# Fitting a helical minibinder to an XRE family transcriptional regulator

The site on this target, an XRE family transcriptional regulator, posed a problem of mixed chemistry. Its mostly helical surface set aliphatic and aromatic side chains among lysines and carboxylates. A binder had to cover the nonpolar groups while leaving the charged ones either a partner or access to water.

Target sequence: MSKIQNFIKKDIEKNPKLKEKYEQASLNLDAAVLVKDMRKDLGMTQVEFAKYVGKPQSTIGRIEAGNMNVSIGLLNEIANRAHRQVKLVLI

Starting minibinder, 87 residues: STPKEERDARIVADFRRAHLKLVDDIGEEAMAYKREGKTEEVKAVLRELERKGEEMAKEIVALGVPGSLLVLMQLHKRPQELKKKVL

The two are predicted to dock like this:
Amino acid sequence: MSKIQNFIKKDIEKNPKLKEKYEQASLNLDAAVLVKDMRKDLGMTQVEFAKYVGKPQSTIGRIEAGNMNVSIGLLNEIANRAHRQVKLVLI
Amino acid sequence: STPKEERDARIVADFRRAHLKLVDDIGEEAMAYKREGKTEEVKAVLRELERKGEEMAKEIVALGVPGSLLVLMQLHKRPQELKKKVL
Repeated sequence: MSKIQNFIKKDIEKNPKLKEKYEQASLNLDAAVLVKDMRKDLGMTQVEFAKYVGKPQSTIGRIEAGNMNVSIGLLNEIANRAHRQVKLVLI
Repeated sequence: STPKEERDARIVADFRRAHLKLVDDIGEEAMAYKREGKTEEVKAVLRELERKGEEMAKEIVALGVPGSLLVLMQLHKRPQELKKKVL
């Protein structure tokens, strides 16, 4: 994957302010994977899962696409409905 | 927003949507191979995902549209997460 990483590194070298934007985008994608995995584990479509967790389908779609900065509270609500727990770890 | 801004946003959205579908389709293949213990076949479909992601990265960079950052991050991160799941 060195080519894609190189494109990203070059962008940050040109504009160091992008580093924080890349880090935020990475976290949004982490949340996207978690929500999608919970939905897939339940065998649900996005429409079914949105109804199941009590959220608009468009919200689930934006989260799963990585287009949303998901609050810890929202992630916890979704996880609890899927019988999962959120645990936060700093590295 | 201007018509150019709307076209640029649609280009980004189309790239991301196409890649998400690719990740899903290859992910289903990879999981099927994993369940059968076919580790080399898992690696092969993951290499195909990587190859297609590199093609898409070249395309979005060449277009130079605002928001290509989001495409590049997705192209980088989604395959890494799938690898963790299937390998």

All structures and outcomes here were predicted by a structural model and remain plausible but unverified. Each design made one swap in the template, meaning the best design up to that point, and was compared with it.

## Side chains along helices 2 and 3

The first design, Q74W, replaced a glutamine on binder helix 3 that lay against the target's Leu29. Following this swap, the target was predicted to be bound about as well as by the template. The tryptophan reached target Ala65 as well as Leu29, and binder Leu72 met target Tyr22, but binder Arg16 and Arg78 lost their hydrogen bonds to the target. Added packing may have offset lost polar contacts. The swap was not kept.

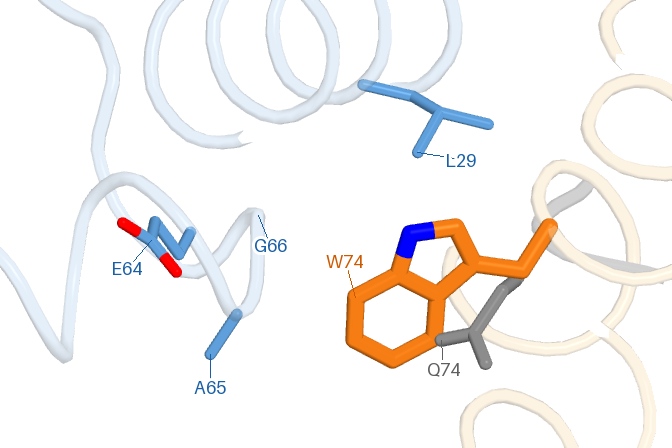
Q74W near target Leu29, Glu64, Ala65 and Gly66, with the old side chain gray, the new one orange and target residues blue. The close-ups each come from a single predicted structure, whose polar contacts are dashed; a bond that most other predictions lack is treated as absent in the text.

Near the end of helix 3, K85R exchanged a lysine that formed a salt bridge with target Asp37. In the prediction, the binder ended up binding about as well as before. Arginine made the same bridge, suggesting that either positive group served, and lysine stayed.

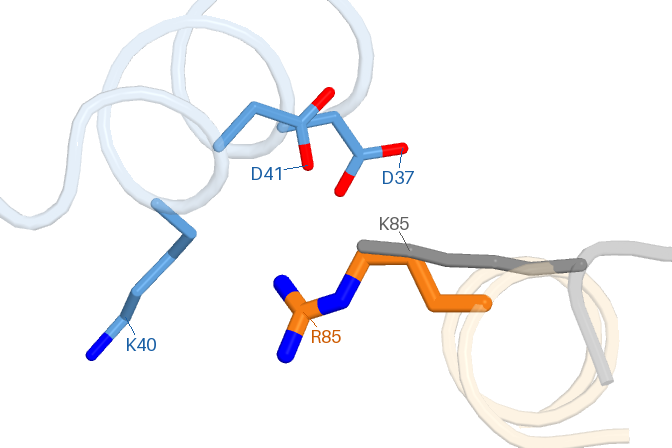
K85R with target Asp37, Lys40 and Asp41.

On helix 2, V61L lengthened a valine that rested on target Phe7. The computed binding call was no change. Leucine met the same ring and found no further partner, so the extra carbon apparently added little. The template kept valine.

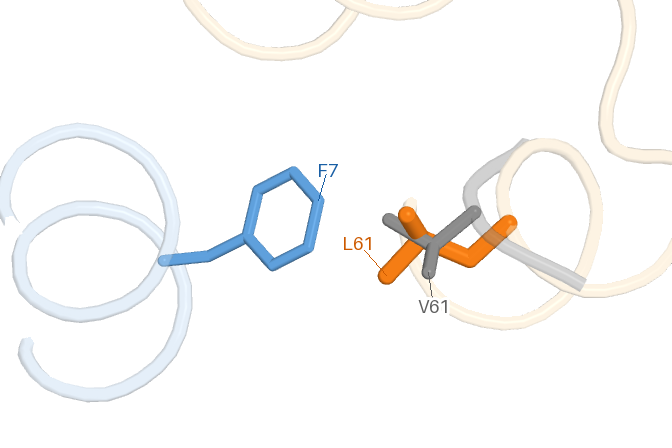
V61L beside target Phe7.

Q74Y put a tyrosine in place of the glutamine next to target Leu29. Predicted engagement of the target waned. This variant could not be placed reliably, so no contacts explained the loss. Since the larger tryptophan had been tolerated, size alone was an unlikely cause.

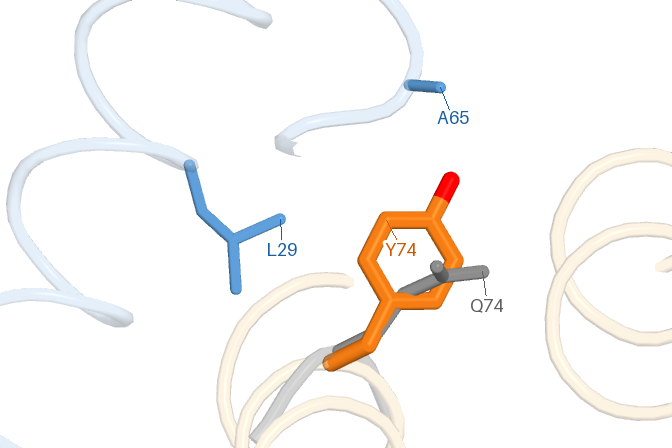
Q74Y with target Leu29 and Ala65.

M73F changed a helix 3 methionine nestled among target Tyr22, Ala25, Ser26 and Leu29. After this swap, the target was expected to be bound worse than by the template. The binding geometry was uncertain, but a rigid ring might have fitted poorly where a flexible chain could bend between neighbors.

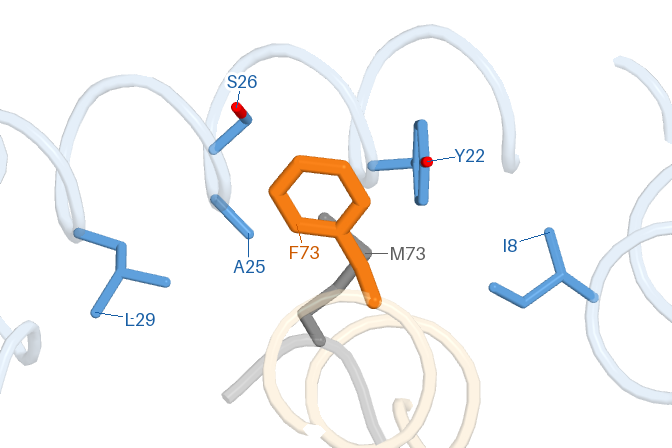
M73F among target Ile8, Tyr22, Ala25, Ser26 and Leu29.

G53L added a side chain to a helix 2 glycine that only grazed target Ile4. The modelled binder ended up binding far worse. No dependable arrangement of the complex emerged. Leucine usually suits a helix better than glycine, so a lack of room, perhaps within the binder itself, was one possible cause.

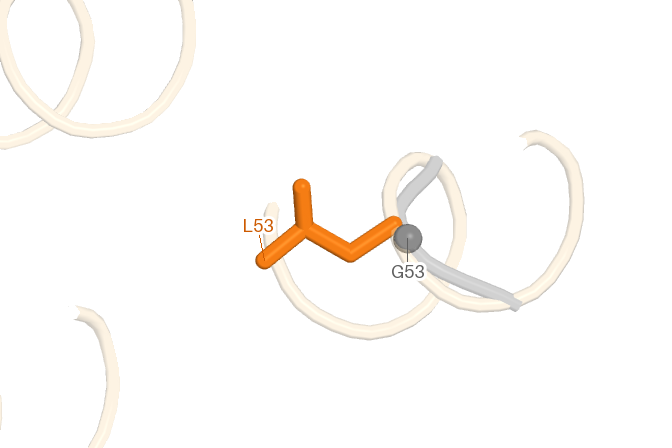
G53L laid onto the template's pose, with no target residue close enough to be drawn.

G53I placed isoleucine at the same glycine, on the fringe of target Ile4. The predicted call was a loss, though a smaller one than with leucine. Again the pose was unresolved. Both results suggested that this position had little space for bulk, and glycine remained.

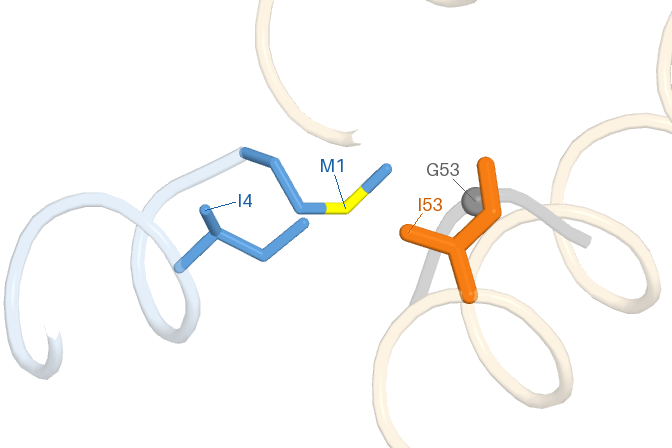
G53I with target Met1 and Ile4.

Back on helix 3, L75E substituted glutamate for a leucine in contact with target Ile4. Computed engagement of the target fell steeply. There was no trustworthy structure to inspect, but a carboxylate is costly to strip of water, and an isoleucine neighbor would have offered nothing in return. The starting design was still the template.

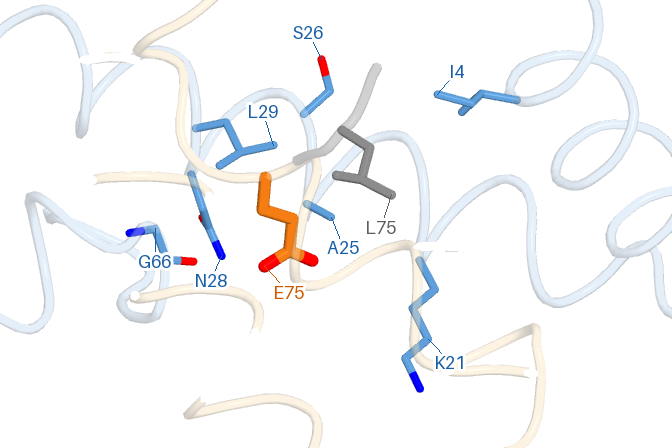
L75E laid onto the template's pose, with target Ile4, Lys21, Ala25, Ser26, Asn28, Leu29 and Gly66.

## Helix 1 opposite target Ala65

L20M exchanged a helix 1 leucine that sat against target Ala65. Following the swap, the target was predicted to be bound far better than by the template, and this design took over that role. The methionine merely brushed target Lys36, so its contacts did not explain so large a gain. An unbranched chain may have let the surrounding surfaces settle together more easily.

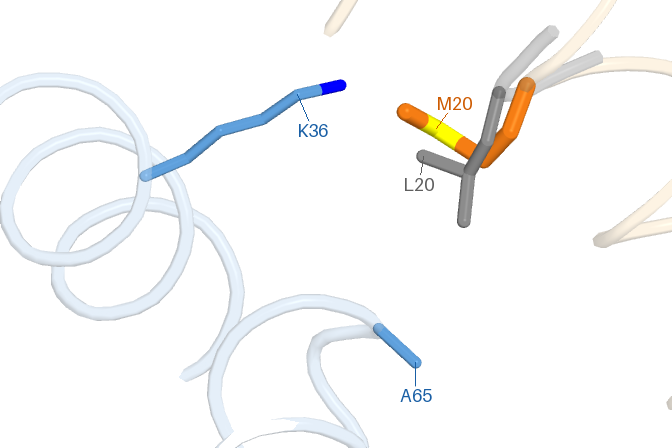
L20M with target Lys36 and Ala65.

## The surface around target Phe7 and Tyr22

With Met20 in place, L72W enlarged a helix 3 leucine that touched target Phe7 and Ile8. The binder ended up with worse predicted binding. Tryptophan kept both partners, while binder Leu70 gained contact with target Leu29, and binder His76 with target Ile4. On binder helix 2, however, Glu54 parted from target Ile4 and Val61 from target Phe7. The bulky ring may have wedged that helix away.

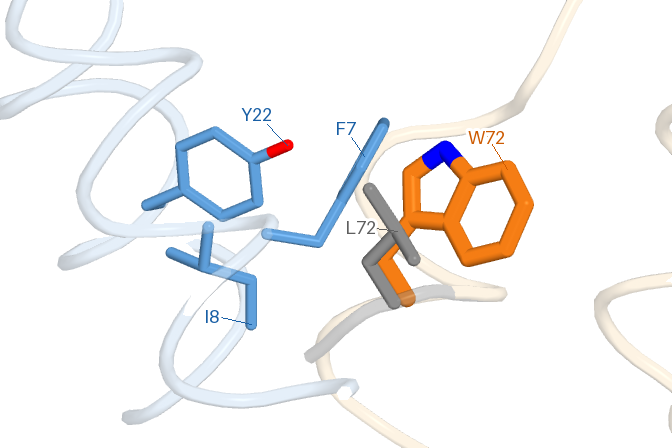
L72W with target Phe7, Ile8 and Tyr22.

L69Y altered a leucine one turn earlier on helix 3, which leaned on target Lys21 and Tyr22. The computed binding call was a gain, and Tyr69 joined Met20 in the template. The tyrosine retained both neighbors and extended to target Ala25, although binder Glu54 lost touch with target Ile4. A broad, flat ring probably covered this stretch of target helix more fully.

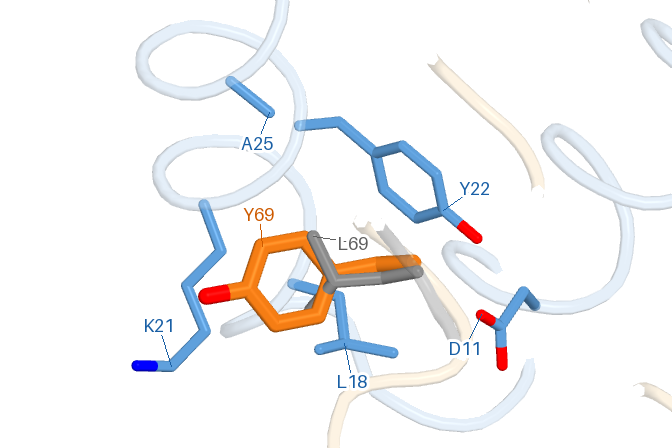
L69Y with target Asp11, Leu18, Lys21, Tyr22 and Ala25.

M73R introduced arginine where the binder's methionine met target Tyr22, Ala25, Ser26 and Leu29. Modelled engagement of the target weakened. Arginine kept the other partners but lost Leu29. Elsewhere, binder Glu54 regained target Ile4 and binder His76 formed a hydrogen bond with target Gln5, evidently without compensating. Taken with M73F, this suggested a need for a side chain both flexible and nonpolar, and methionine stayed.

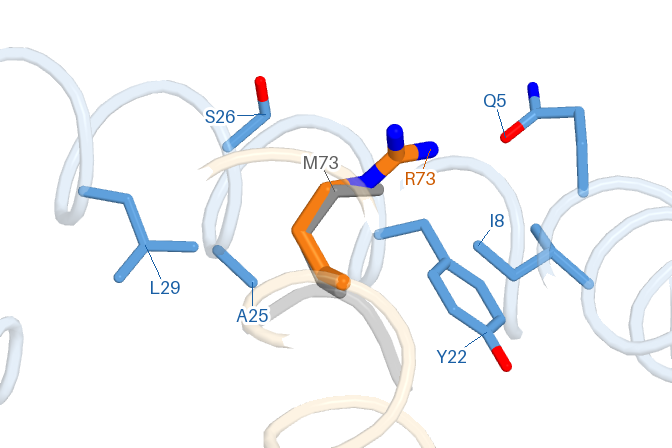
M73R among target Gln5, Ile8, Tyr22, Ala25, Ser26 and Leu29.

K58E reversed the charge of a helix 2 lysine that lay on target Phe7, near the likewise positive target Lys3. After this swap, the target was expected to be bound about as well as by the template. Glutamate kept the Phe7 contact and formed a salt bridge with Lys3, while binder Glu54 again met target Ile4. Water competes strongly for surface charges, which may be why the pairing brought no clear benefit. It was not carried forward.

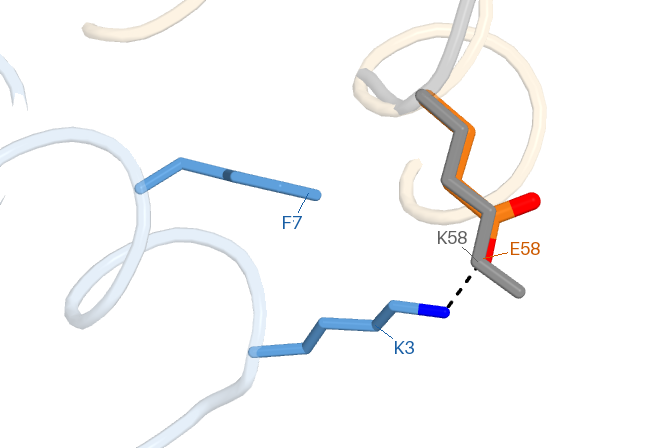
K58E with target Lys3 and Phe7.

## The end of helix 3 opposite target Val33

R78L replaced an arginine that donated a hydrogen bond to the backbone of target Glu64. In the prediction, the binder ended up binding better, and Leu78 entered the template beside Met20 and Tyr69. Leucine gave up the hydrogen bond and only skimmed target Leu29 and Val33, while binder Asp24 gained a salt bridge with target Lys40. The arginine had been near target Lys36 in the starting design, so removing a positive charge may have mattered more than the light new packing.

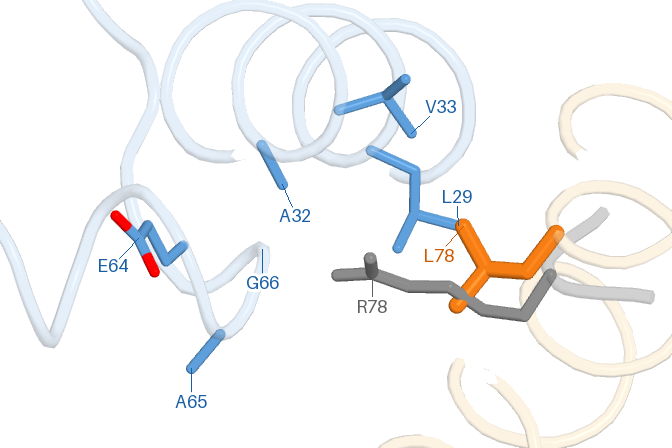
R78L with target Leu29, Ala32, Val33, Glu64, Ala65 and Gly66.

One turn further along, E81W changed a glutamate that contacted target Val33 and sat near the negative target Asp30. The predicted call was no change. Tryptophan spread over target Val33, Lys36 and Asp37 and formed a hydrogen bond with Asp37. The cost of shielding those charges from water might have cancelled the wider contact, and glutamate was retained.

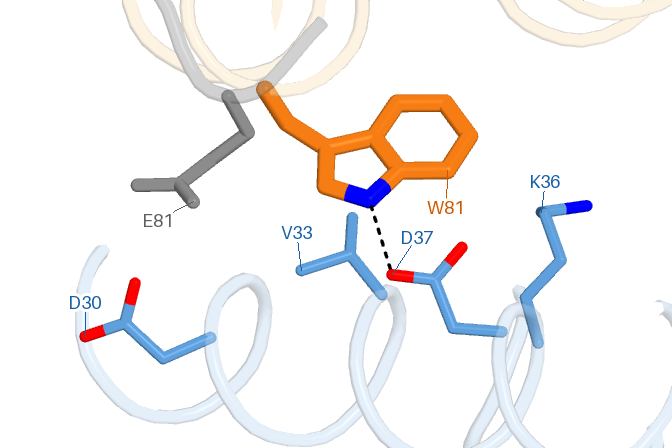
E81W with target Asp30, Val33, Lys36 and Asp37.

K85R was then made in the updated template, where the lysine still paired with target Asp37. Computed engagement persisted essentially unchanged. This time arginine lay against Asp37 and bridged to both it and target Asp41. As with K58E, an added salt bridge seemed to be worth little, and the swap was left out.

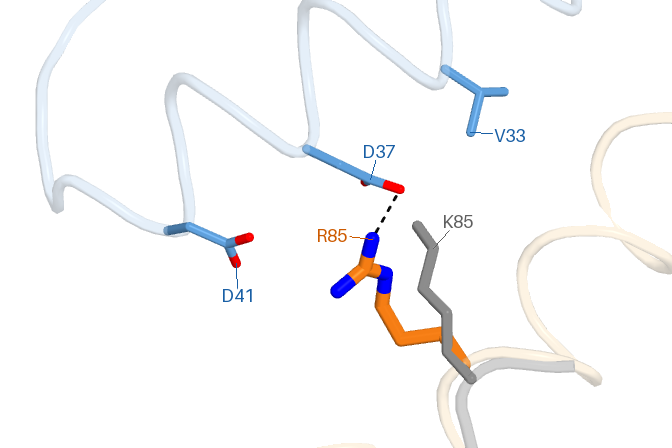
K85R with target Val33, Asp37 and Asp41.

## The target's N-terminal helix and Ala65

E54D shortened a helix 2 glutamate that now rested against target Lys3. Following this swap, the target was predicted to be bound about as well as before. Aspartate made only glancing contact with target Lys3 and Ile4, which implied that the longer chain's packing had contributed little. The template was unaltered.

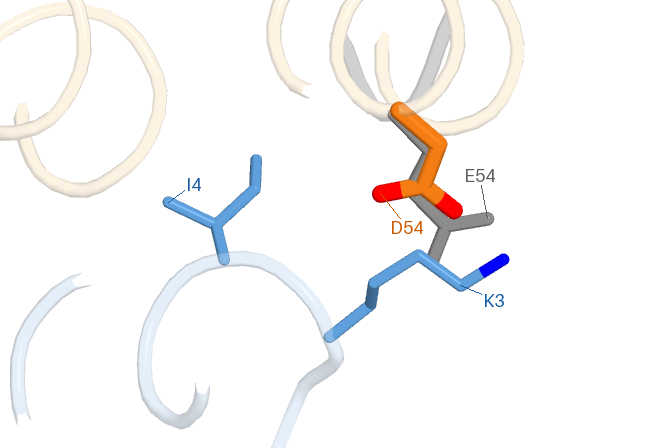
E54D with target Lys3 and Ile4.

H76Y exchanged a helix 3 histidine that touched target Gln5 and Ile8. The modelled binder ended up about level with the template. Tyrosine preserved both contacts and added a hydrogen bond to Gln5, which probably just replaced one to water. Histidine stayed.

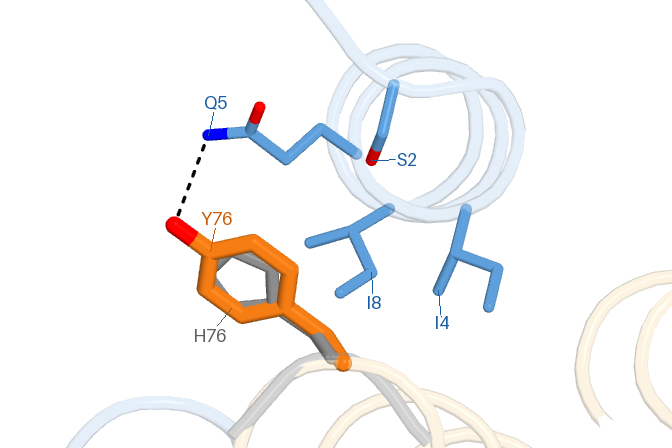
H76Y with target Ser2, Ile4, Gln5 and Ile8.

On helix 1, M20R replaced the methionine, which in this template lay against target Ala65. The computed call was no change, so methionine was kept. Arginine also contacted Ala65, while binder Asp24 lost its bridge to target Lys40. Both side chains are long and unbranched, which fitted the idea that shape mattered more here than charge.

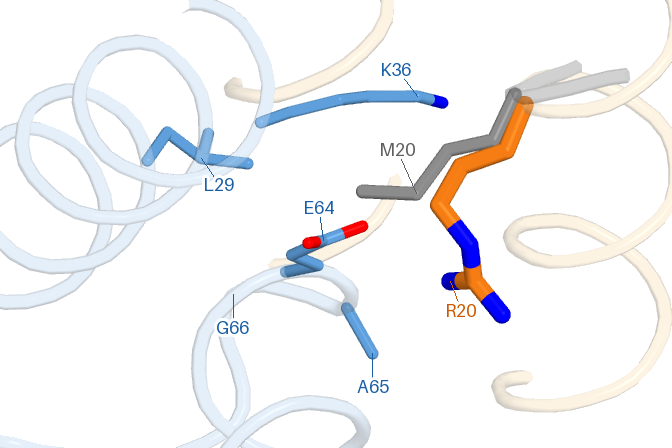
M20R with target Leu29, Lys36, Glu64, Ala65 and Gly66.

## The interface as a whole

The best design overall combined L20M, L69Y and R78L. It was predicted to bind far better than the start, and its interface was modelled with confidence.

Final sequence: STPKEERDARIVADFRRAHMKLVDDIGEEAMAYKREGKTEEVKAVLRELERKGEEMAKEIVALGVPGSYLVLMQLHKLPQELKKKVL

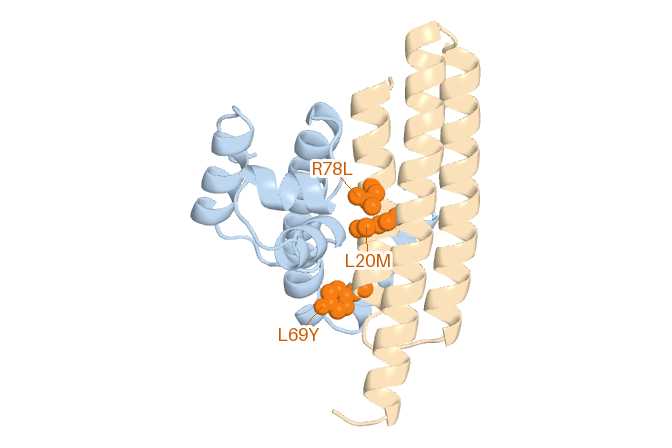
The whole final complex, with the target pale blue, the binder pale orange and the side chains changed by L20M, L69Y and R78L as orange spheres.

The predictions favored a nonpolar core carried by binder helix 3. It held an aromatic ring at position 69 over target Lys21, Tyr22 and Ala25, and a flexible, uncharged methionine at 73 reaching from target Tyr22 to Leu29. Leucines at 72 and 75 covered target Ile4, Phe7 and Ile8, with binder Ala57 and Val61 also meeting Phe7 from helix 2. Beside this core, the predictions preferred a long, unbranched chain at binder position 20 and leucine over arginine at 78.

Polar contacts completed the modelled interface. Binder Arg16 formed hydrogen bonds with target Asn67 and the Ala65 backbone, and salt bridges joined binder Asp24 to target Lys36 and Lys40, binder Lys77 to target Asp30, and binder Lys85 to target Asp37. Extra salt bridges or hydrogen bonds from binder positions 58, 76, 81 and 85 left predicted binding about the same. The changes to avoid in the binder, as far as the predictions went, were bulk at 53, tryptophan at 72, a rigid ring or positive charge at 73, tyrosine at 74 and a negative charge at 75.